Q: A phenylalanine sits in a loop of the target, within reach of the binder's helices. What are the two proteins?

A: The target is an RNA polymerase ECF-type sigma factor from Planctomycetia, or possibly one domain of it: MDQFAAAPAPRYNEFIVEFSKNSRRVYGYIRTLAPNVNDANEVYQNVSLVLWNKFDEFLPGTNFFAWACQIAMFEVRKLRDAKARAKIFSDESLEALSAEFQSRDDNAAARIDALLECLDKLPAADRTLIDQRYFGDRKPPEIAQQIGRSLASVYRALARIHDLLLICVQRKVS

The starting design is a 72-residue minibinder: MKKKEEELSEKEFKKYLKLFIKDFKKYVKENPGKVDKEDILDIIFSVFIWFVSFGSIKRFKKFLKEFEKVLK

Structure prediction before any mutation:
């Protein structure tokens, strides 16, 4: 019966393990490079595909997050070249951002983990709001309509959540 | 060196602050009337993750003060 099955994916399970462990960190890194949430989401989708397609090139036992960050920088540059709108970060700033991650990738991953832990500790309503804004496709007016709050209330809540996250991360990294 | 360095040096911080503020000034100048609160939130979150990754919360607050001046 095996001779009639599709060809096995020789490293499929290994990819799933590595990607599952790192996917949130990779998205966090992409958000530093691509501030526009729709751009970040597009880059993340492209990076995910490239990571899958090039996984045979990943050396087992090495740092998957560092490798994914290299691919993400390439995908950010591709997206920037393809888009006509003005760029928030100059090429000089983007290069500086990328170089810093390359020199500190293990520390950067740990600090992104601290941020993710702090996000997980937010009260449920706050977590939902930050998830919709910064990890989903929803803009503040759409969020306000969906949860029955004023737009101003949503902006104030996001600002308060930033303060809570700053305090939480400060405690974890100090 | 690839060891765990926790925080940007003062020289590095000044460099990155200068670069980010220069970029934002140019972006605001080139997009008159088009920088909305959604853009501001996206930029703030991007830079927040950056300073979580490489810097300190104190330095992120310094950036916020400088960024606010650009928007006025």
């Amino acid at each position: 019966m095996d001779q009639f099955a599709a060809a096995p994916a020789p490293r499929y399970n290994e990819f799933i393990v590595e990607f599952s462990k790192n996917s949130r960190r990779v998205y966090g890194y992409i958000r530093t490079l691509a501030p526009n949430v729709n751009d970040a989401n597009e880059v993340y989708q492209n990076v995910s595909l490239v990571l899958w397609n090039k996984f045979d090139e990943f050396l087992p036992g090495t740092n998957f997050f560092a490798w994914a960050c290299q691919i993400a920088m390439f995908e950010v540059r591709k997206l920037r070249d393809a888009k006509a709108r003005a760029k928030i970060f100059s090429d000089e700033s983007l290069e500086a951002l990328s170089a810093e991650f390359q020199s500190r990738d293990d520390n950067a991953a740990a600090r992104i983990d601290a941020l993710l832990e702090c996000l997980d500790k937010l009260p449920a309503a706050d977590r939902t709001l930050i998830d919709q804004r910064y990890f989903g496709d929803r803009k503040p007016p759409e969020i306000a309509q969906q949860i029955g709050r004023s737009l101003a209330s949503v902006y104030r809540a996001l600002a308060r959540i930033h303060d809570l996250l700053l305090i939480c991360v400060q405690r974890k990294v100090s | 060196m690839k060891k765990k360095e926790e925080e940007l040096s003062e020289k590095e911080f000044k460099k990155y602050l200068k670069l980010f503020i220069k970029d934002f000034k140019k972006y605001v100048k080139e997009n008159p009337g088009k920088v909305d609160k959604e853009d501001i939130l996206d930029i703030i979150f991007s830079v927040f993750i950056w300073f979580v990754s490489f810097g300190s919360i104190k330095r992120f607050k310094k950036f916020l003060k400088e960024f606010e001046k650009v928007l006025k």

All structures and outcomes here are computed, and none is confirmed by experiment. Each mutant is compared with the baseline, the best design so far.

Q: Binder Phe45, in helix 2, packs against target Arg31, Tyr134 and Phe135. Does F45H reduce predicted binding?

A: Yes, it does. Histidine keeps Tyr134 and meets target Arg133 but loses Arg31 and Phe135. A smaller, polar ring probably fills this site less well.

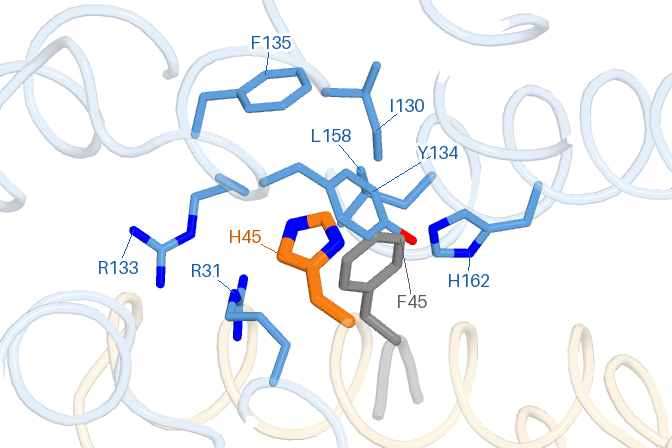
F45H near target Arg31, Tyr134 and Phe135, with the old side chain gray, the new one orange and target residues blue. These views use one predicted model apiece and draw its polar contacts as dashes; some don't hold up in repeat predictions, and the text doesn't count them.

Q: Binder Tyr16, in helix 1, lies against target Ala96 and Glu100, hydrogen-bonding to the latter. Is Y16F a predicted improvement?

A: No, it's a step backward. The packing stays but the hydrogen bond goes, suggesting that the hydroxyl matters.

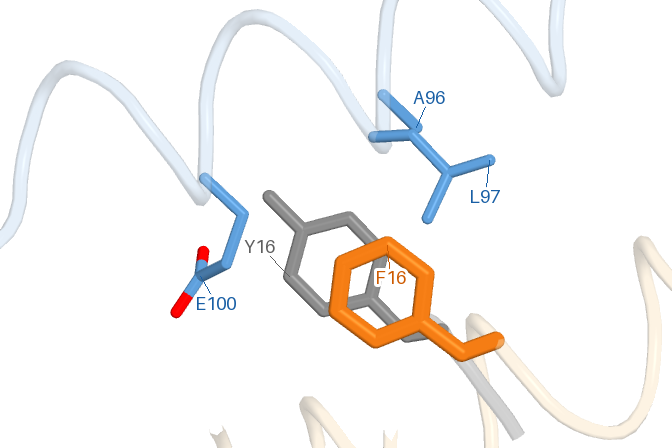
Y16F beside target Ala96 and Glu100.

Q: The backbone of binder Glu5, in the opening loop, hydrogen-bonds to target Asn107. Which way does E5L move predicted binding?

A: Downward. Leucine touches target Asn107, Ala110 and Val173, but that packing apparently fails to offset the lost backbone bond.

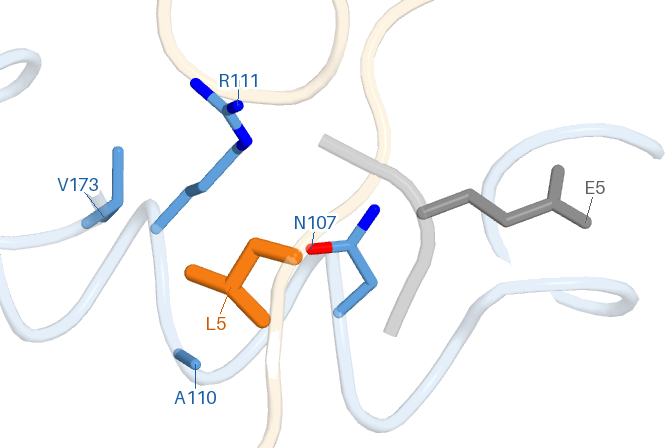
E5L near target Asn107, Ala110 and Val173, with the old binder overlaid on the new pose.

Q: Binder Ile57, in helix 3, rests on target Leu166. Does I57W weaken modelled binding?

A: Yes. Tryptophan still packs only on Leu166, so its bulk seems to add nothing useful.

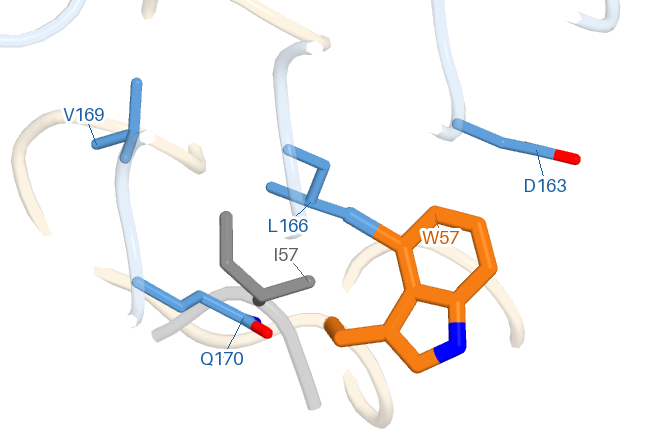
I57W beside target Leu166 and Gln170.

Q: Binder Glu12 forms a salt bridge with target Arg104 near the like-charged Glu100, while binder Lys37 and Ile43 touch target Tyr155 and Ile88, respectively. Is the E12P, K37E, I43V mutant an improvement?

A: No, it is predicted to be worse, and its placement is uncertain. Proline may disturb helix 1, but no single replacement can be blamed.

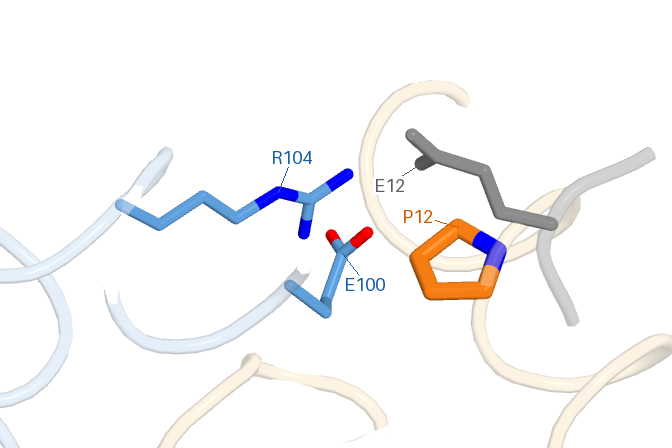
E12P near target Glu100 and Arg104.

Q: Binder Leu8, in the opening loop, only grazes target Glu100 and Arg104. Where does L8Y take predicted binding?

A: Sharply downward. No reliable pose emerges, and leucine's sparse contacts don't explain the loss.

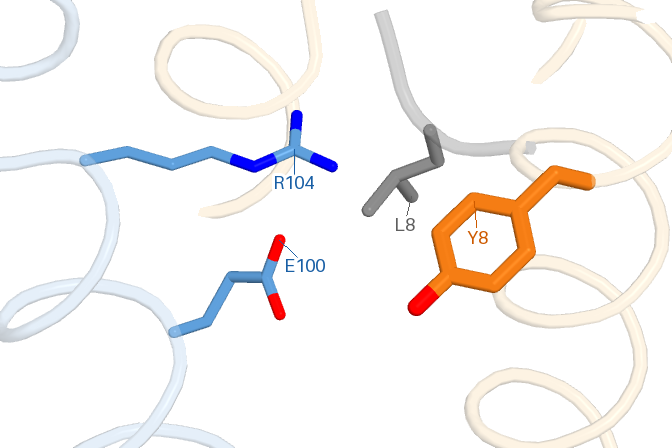
L8Y near target Glu100 and Arg104, with the mutant overlaid on the earlier pose.

Q: Binder Leu41, in helix 2, contacts target Pro140 and Tyr155. Does L41E reduce predicted binding?

A: No, binding holds, though the baseline stays unchanged. Glutamate keeps Tyr155 and loses Pro140, and binder Glu38 loses its backbone bond to target Arg133. The position appears to tolerate charge.

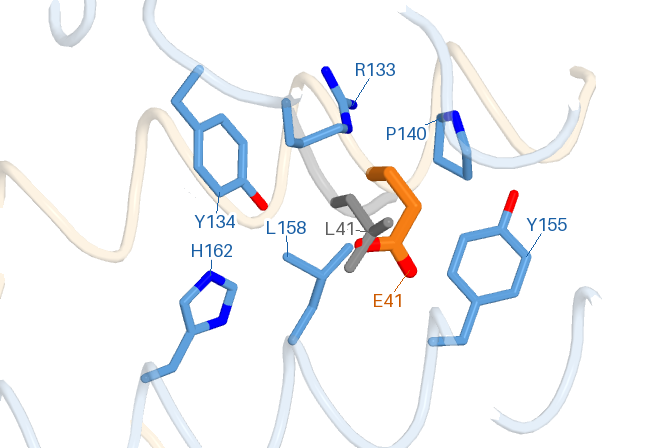
L41E near target Pro140 and Tyr155.

Q: Binder Ser53, in helix 2, brushes target Phe101, Asn107, Ala108, Arg111 and Ile112. Does S53V beat the baseline?

A: Yes, it's a predicted improvement and is carried forward. Valine packs against Phe101, Ala108 and Ile112, and its backbone bonds to Arg111. It probably fills a greasy hollow that serine leaves open.

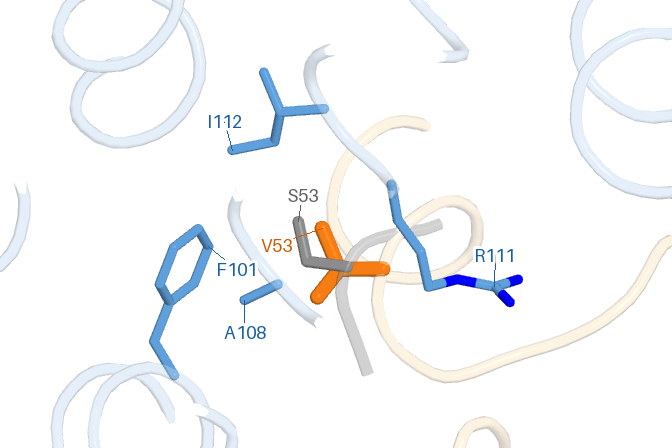
S53V among target Phe101, Ala108, Arg111 and Ile112.

Q: Binder Phe45 now sits against target Arg31 and Tyr134. Which way does F45M shift modelled binding?

A: Downward. Methionine keeps only Tyr134, and binder Glu38 loses its bonds to target Arg133 and Lys139. As with histidine, the Arg31 contact goes, suggesting that greasiness alone cannot replace the phenyl ring.

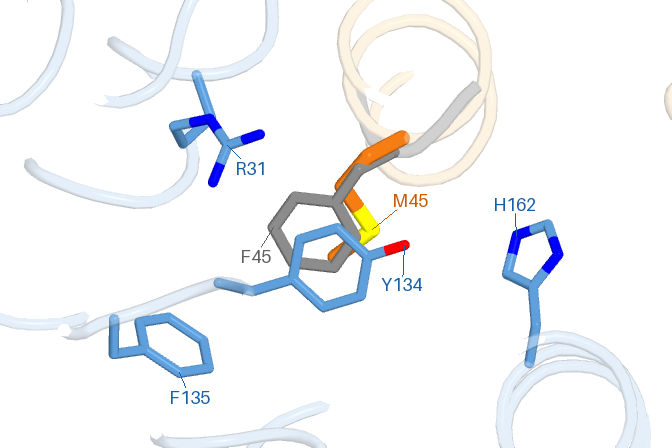
F45M near target Arg31 and Tyr134.

Q: Binder Ile43, Trp50 and Phe60 touch target Ile88, Leu97 and Leu166, respectively. Do I43F, W50F and F60Y together reduce predicted binding?

A: No, they increase it, and all three join the baseline. Phe43 adds target Phe89, the loop phenylalanine, Phe50 keeps Leu97, and Tyr60 keeps Leu166 while hydrogen-bonding to target His162. The ring packing and the new bond could both help, but their shares cannot be separated.

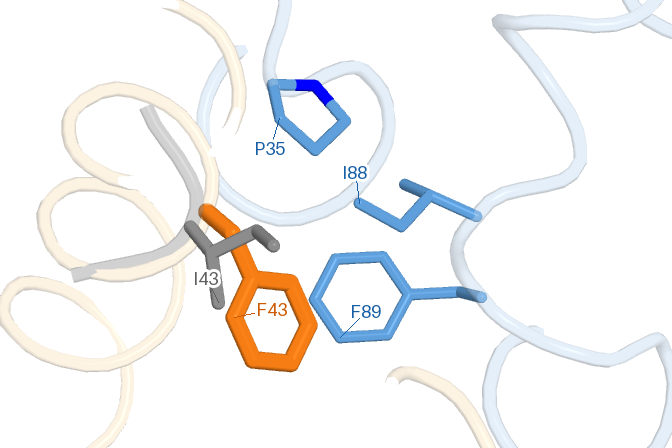
I43F beside target Ile88 and Phe89.

Q: Binder Ile57 now packs on target Leu166, Ile167 and Gln170, with a backbone bond to Gln170. Is I57L an improvement?

A: Yes, by prediction, and it is kept. Leucine retains that bond and trades packing on Gln170 for target Asp163, which binder Lys61 now reaches too. Given the tryptophan result, shape seems to matter more than bulk.

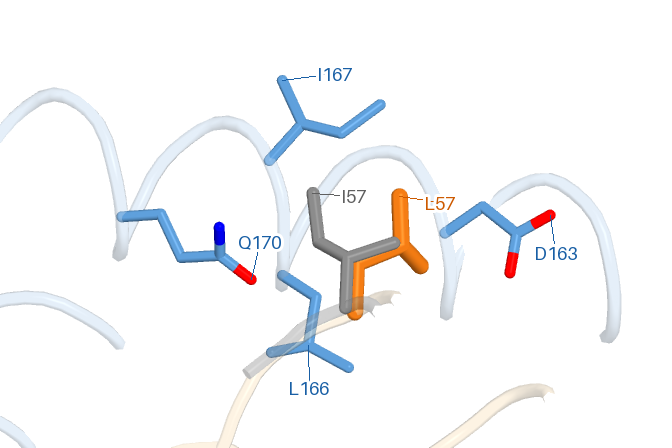
I57L among target Asp163, Leu166, Ile167 and Gln170.

Q: Binder Glu12, in helix 1, still pairs with target Arg104, close to Glu100. Which way does E12F send predicted binding?

A: Downward. Phenylalanine packs on Glu100 but gives up the salt bridge, which is probably worth more than relieving the repulsion.

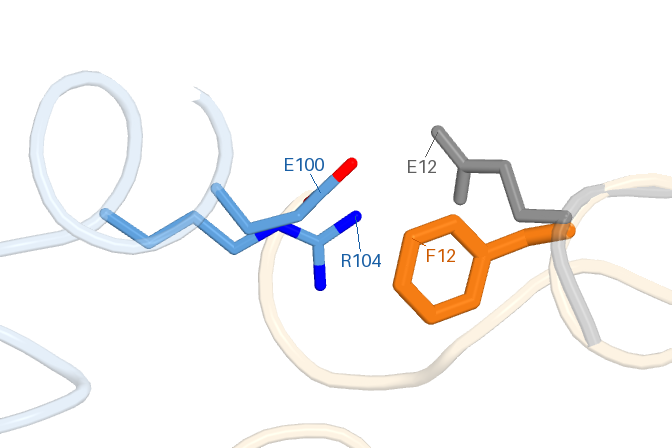
E12F beside target Glu100 and Arg104.

Q: Binder Leu8 skims target Glu100 and Arg104, binder Leu41 meets target Pro140 and Tyr155, and binder Phe45 meets target Arg31 and Tyr134. Do L8V, L41A and F45L together reduce predicted binding?

A: Yes, greatly. Val8 remains peripheral, Ala41 hardly reaches the target, and Leu45 loses Arg31. Binder Glu38 also lets go of target Arg133 and Pro140. Thinner packing along helix 2 is a plausible cause, though no replacement is isolated.

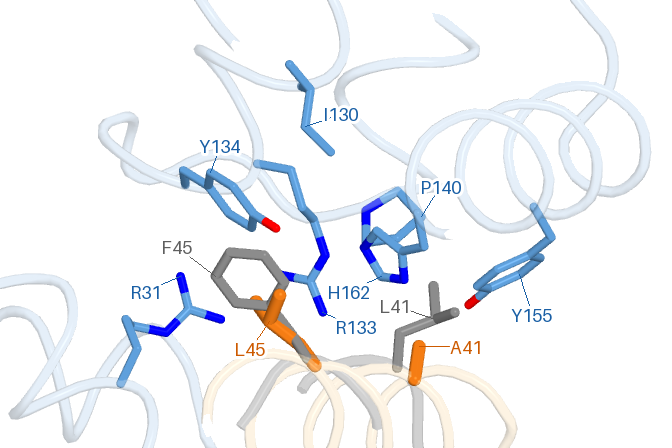
F45L and L41A near target Arg31, Tyr134, Pro140 and Tyr155.

Q: Binder Tyr27, in helix 1, lies against target Arg85, Lys87 and Ile88. Does Y27F improve on the baseline?

A: No, it's predicted to be on par and isn't kept. The ring holds Arg85 and Ile88 but loses Lys87. This hydroxyl, which has no hydrogen bond to the target, seems dispensable.

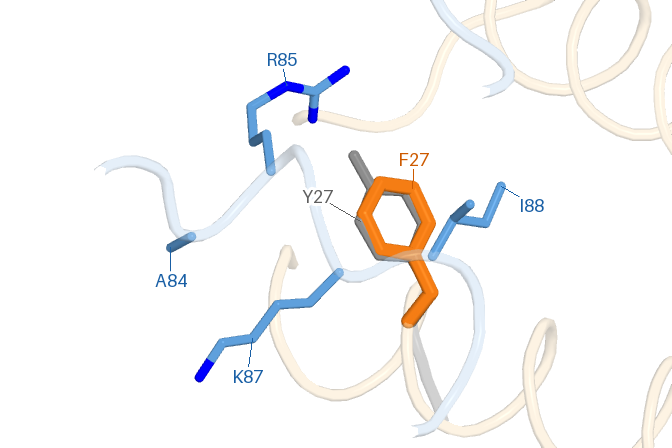
Y27F beside target Arg85, Lys87 and Ile88.

Q: Binder Phe20 and Phe50 both touch target Leu97, Phe20 also meets target Phe89, and binder Leu8 stays at the margin. Where do L8I, F20Y and F50L take modelled binding?

A: Far downward. Ile8 stays marginal and Leu50 keeps Leu97, but Tyr20 loses it. A hydroxyl may suit this nonpolar patch poorly, though the other replacements could also be responsible.

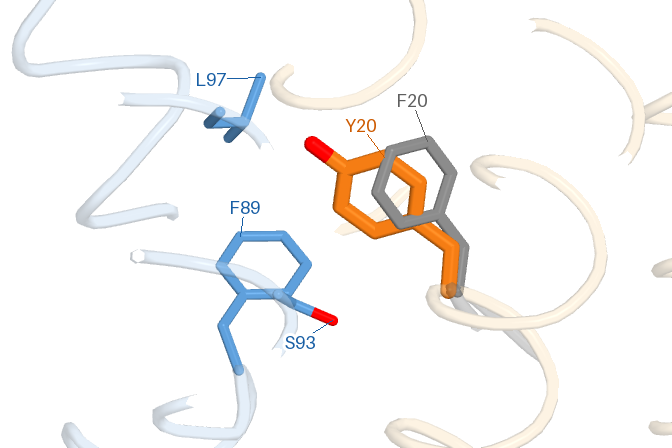
F20Y near target Phe89 and Leu97.

Q: Binder Leu19 touches target Glu92. Binder Ser46 bonds to the backbone of target Arg31 and packs on Thr32, Pro35 and Phe89, while binder Ser56 grazes target Leu166 and Gln170. Do L19F, S46F and S56N together weaken predicted binding?

A: Yes. Phe19 adds target Ser93 and Ala96, but binder Tyr16 loses Ala96. Phe46 keeps the packing without the hydrogen bond, and Asn56 remains peripheral. Either loss might contribute.

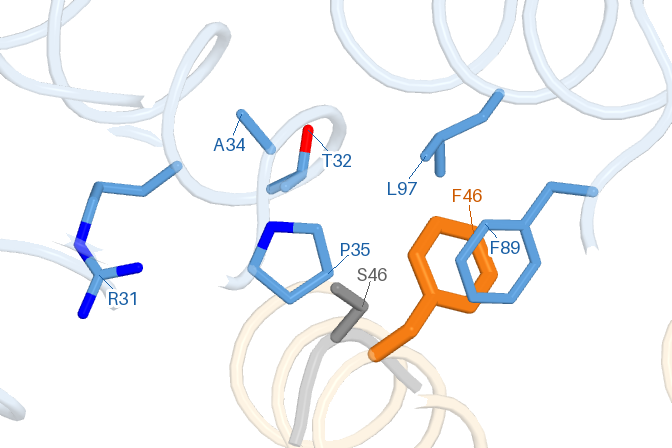
S46F among target Arg31, Thr32, Pro35 and Phe89.

Q: Binder Glu6, in the opening loop, now scarcely touches target Asn107 and Arg111. Is E6N a predicted improvement?

A: No, it's level and isn't adopted. Its backbone gains a bond to target Arg104, apparently worth little in this loop.

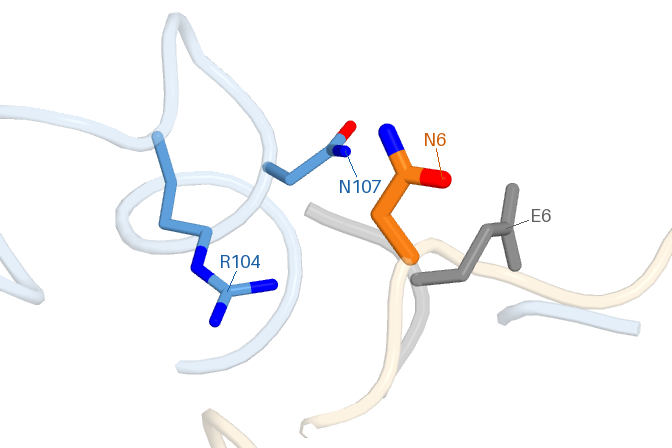
E6N near target Arg104 and Asn107.

Q: Binder Glu7 brushes target Arg104, binder Phe50 rests on target Leu97, and binder Phe54 packs against target Glu100, Phe101 and Arg104. Which way do E7L, F50L and F54G move predicted binding?

A: Steeply downward. Leu7 stays at the edge and Leu50 adds Glu100, while Gly54 loses the ring's packing. That gap is a likely cause, but F50L appears in another heavy loss and cannot be cleared.

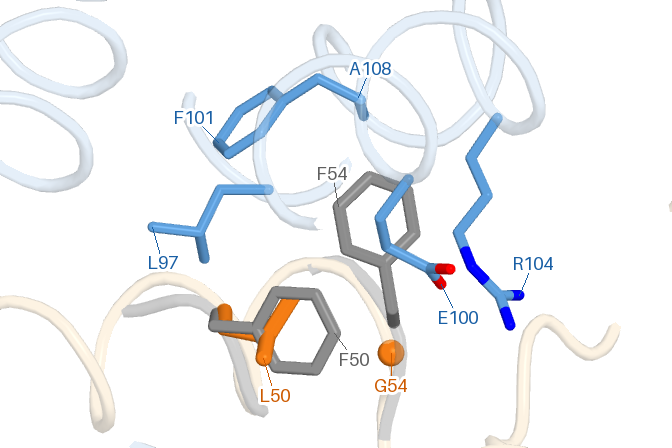
F54G and F50L near target Leu97, Glu100, Phe101 and Arg104.

Q: Which design is best overall?

A: The one carrying I43F, W50F, S53V, I57L and F60Y. It is predicted to bind far better than the start, with a confidently modelled interface: MKKKEEELSEKEFKKYLKLFIKDFKKYVKENPGKVDKEDILDFIFSVFIFFVVFGSLKRYKKFLKEFEKVLK

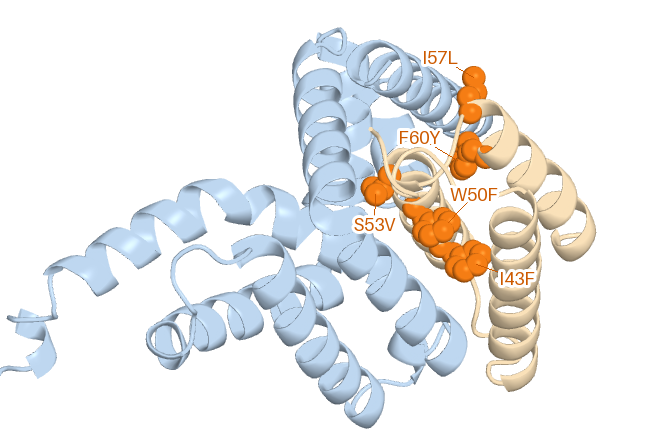
The final complex, with the target pale blue, the binder pale orange and side chains that differ from the start as orange spheres.

Q: What does this target want from a binder?

A: The predictions favor well-fitted nonpolar side chains along helices 2 and 3: phenylalanine at binder position 45 against target Arg31 and Tyr134, valine at 53 by target Phe101 and Ala108, and leucine at 57 by target Leu166 and Ile167. They also favor polar partners, binder Tyr16 for target Glu100 and binder Glu12 for target Arg104.

Support for binder Phe43, Phe50 and Tyr60, and for keeping Phe20, Ser46 and Phe54, comes only from combined replacements. Binder positions 6, 27 and 41 tolerate some change. The predictions argue against tyrosine at 8, leucine at 5, tryptophan at 57, smaller or flexible substitutes at 45, and giving up the polar bonds at 12 and 16.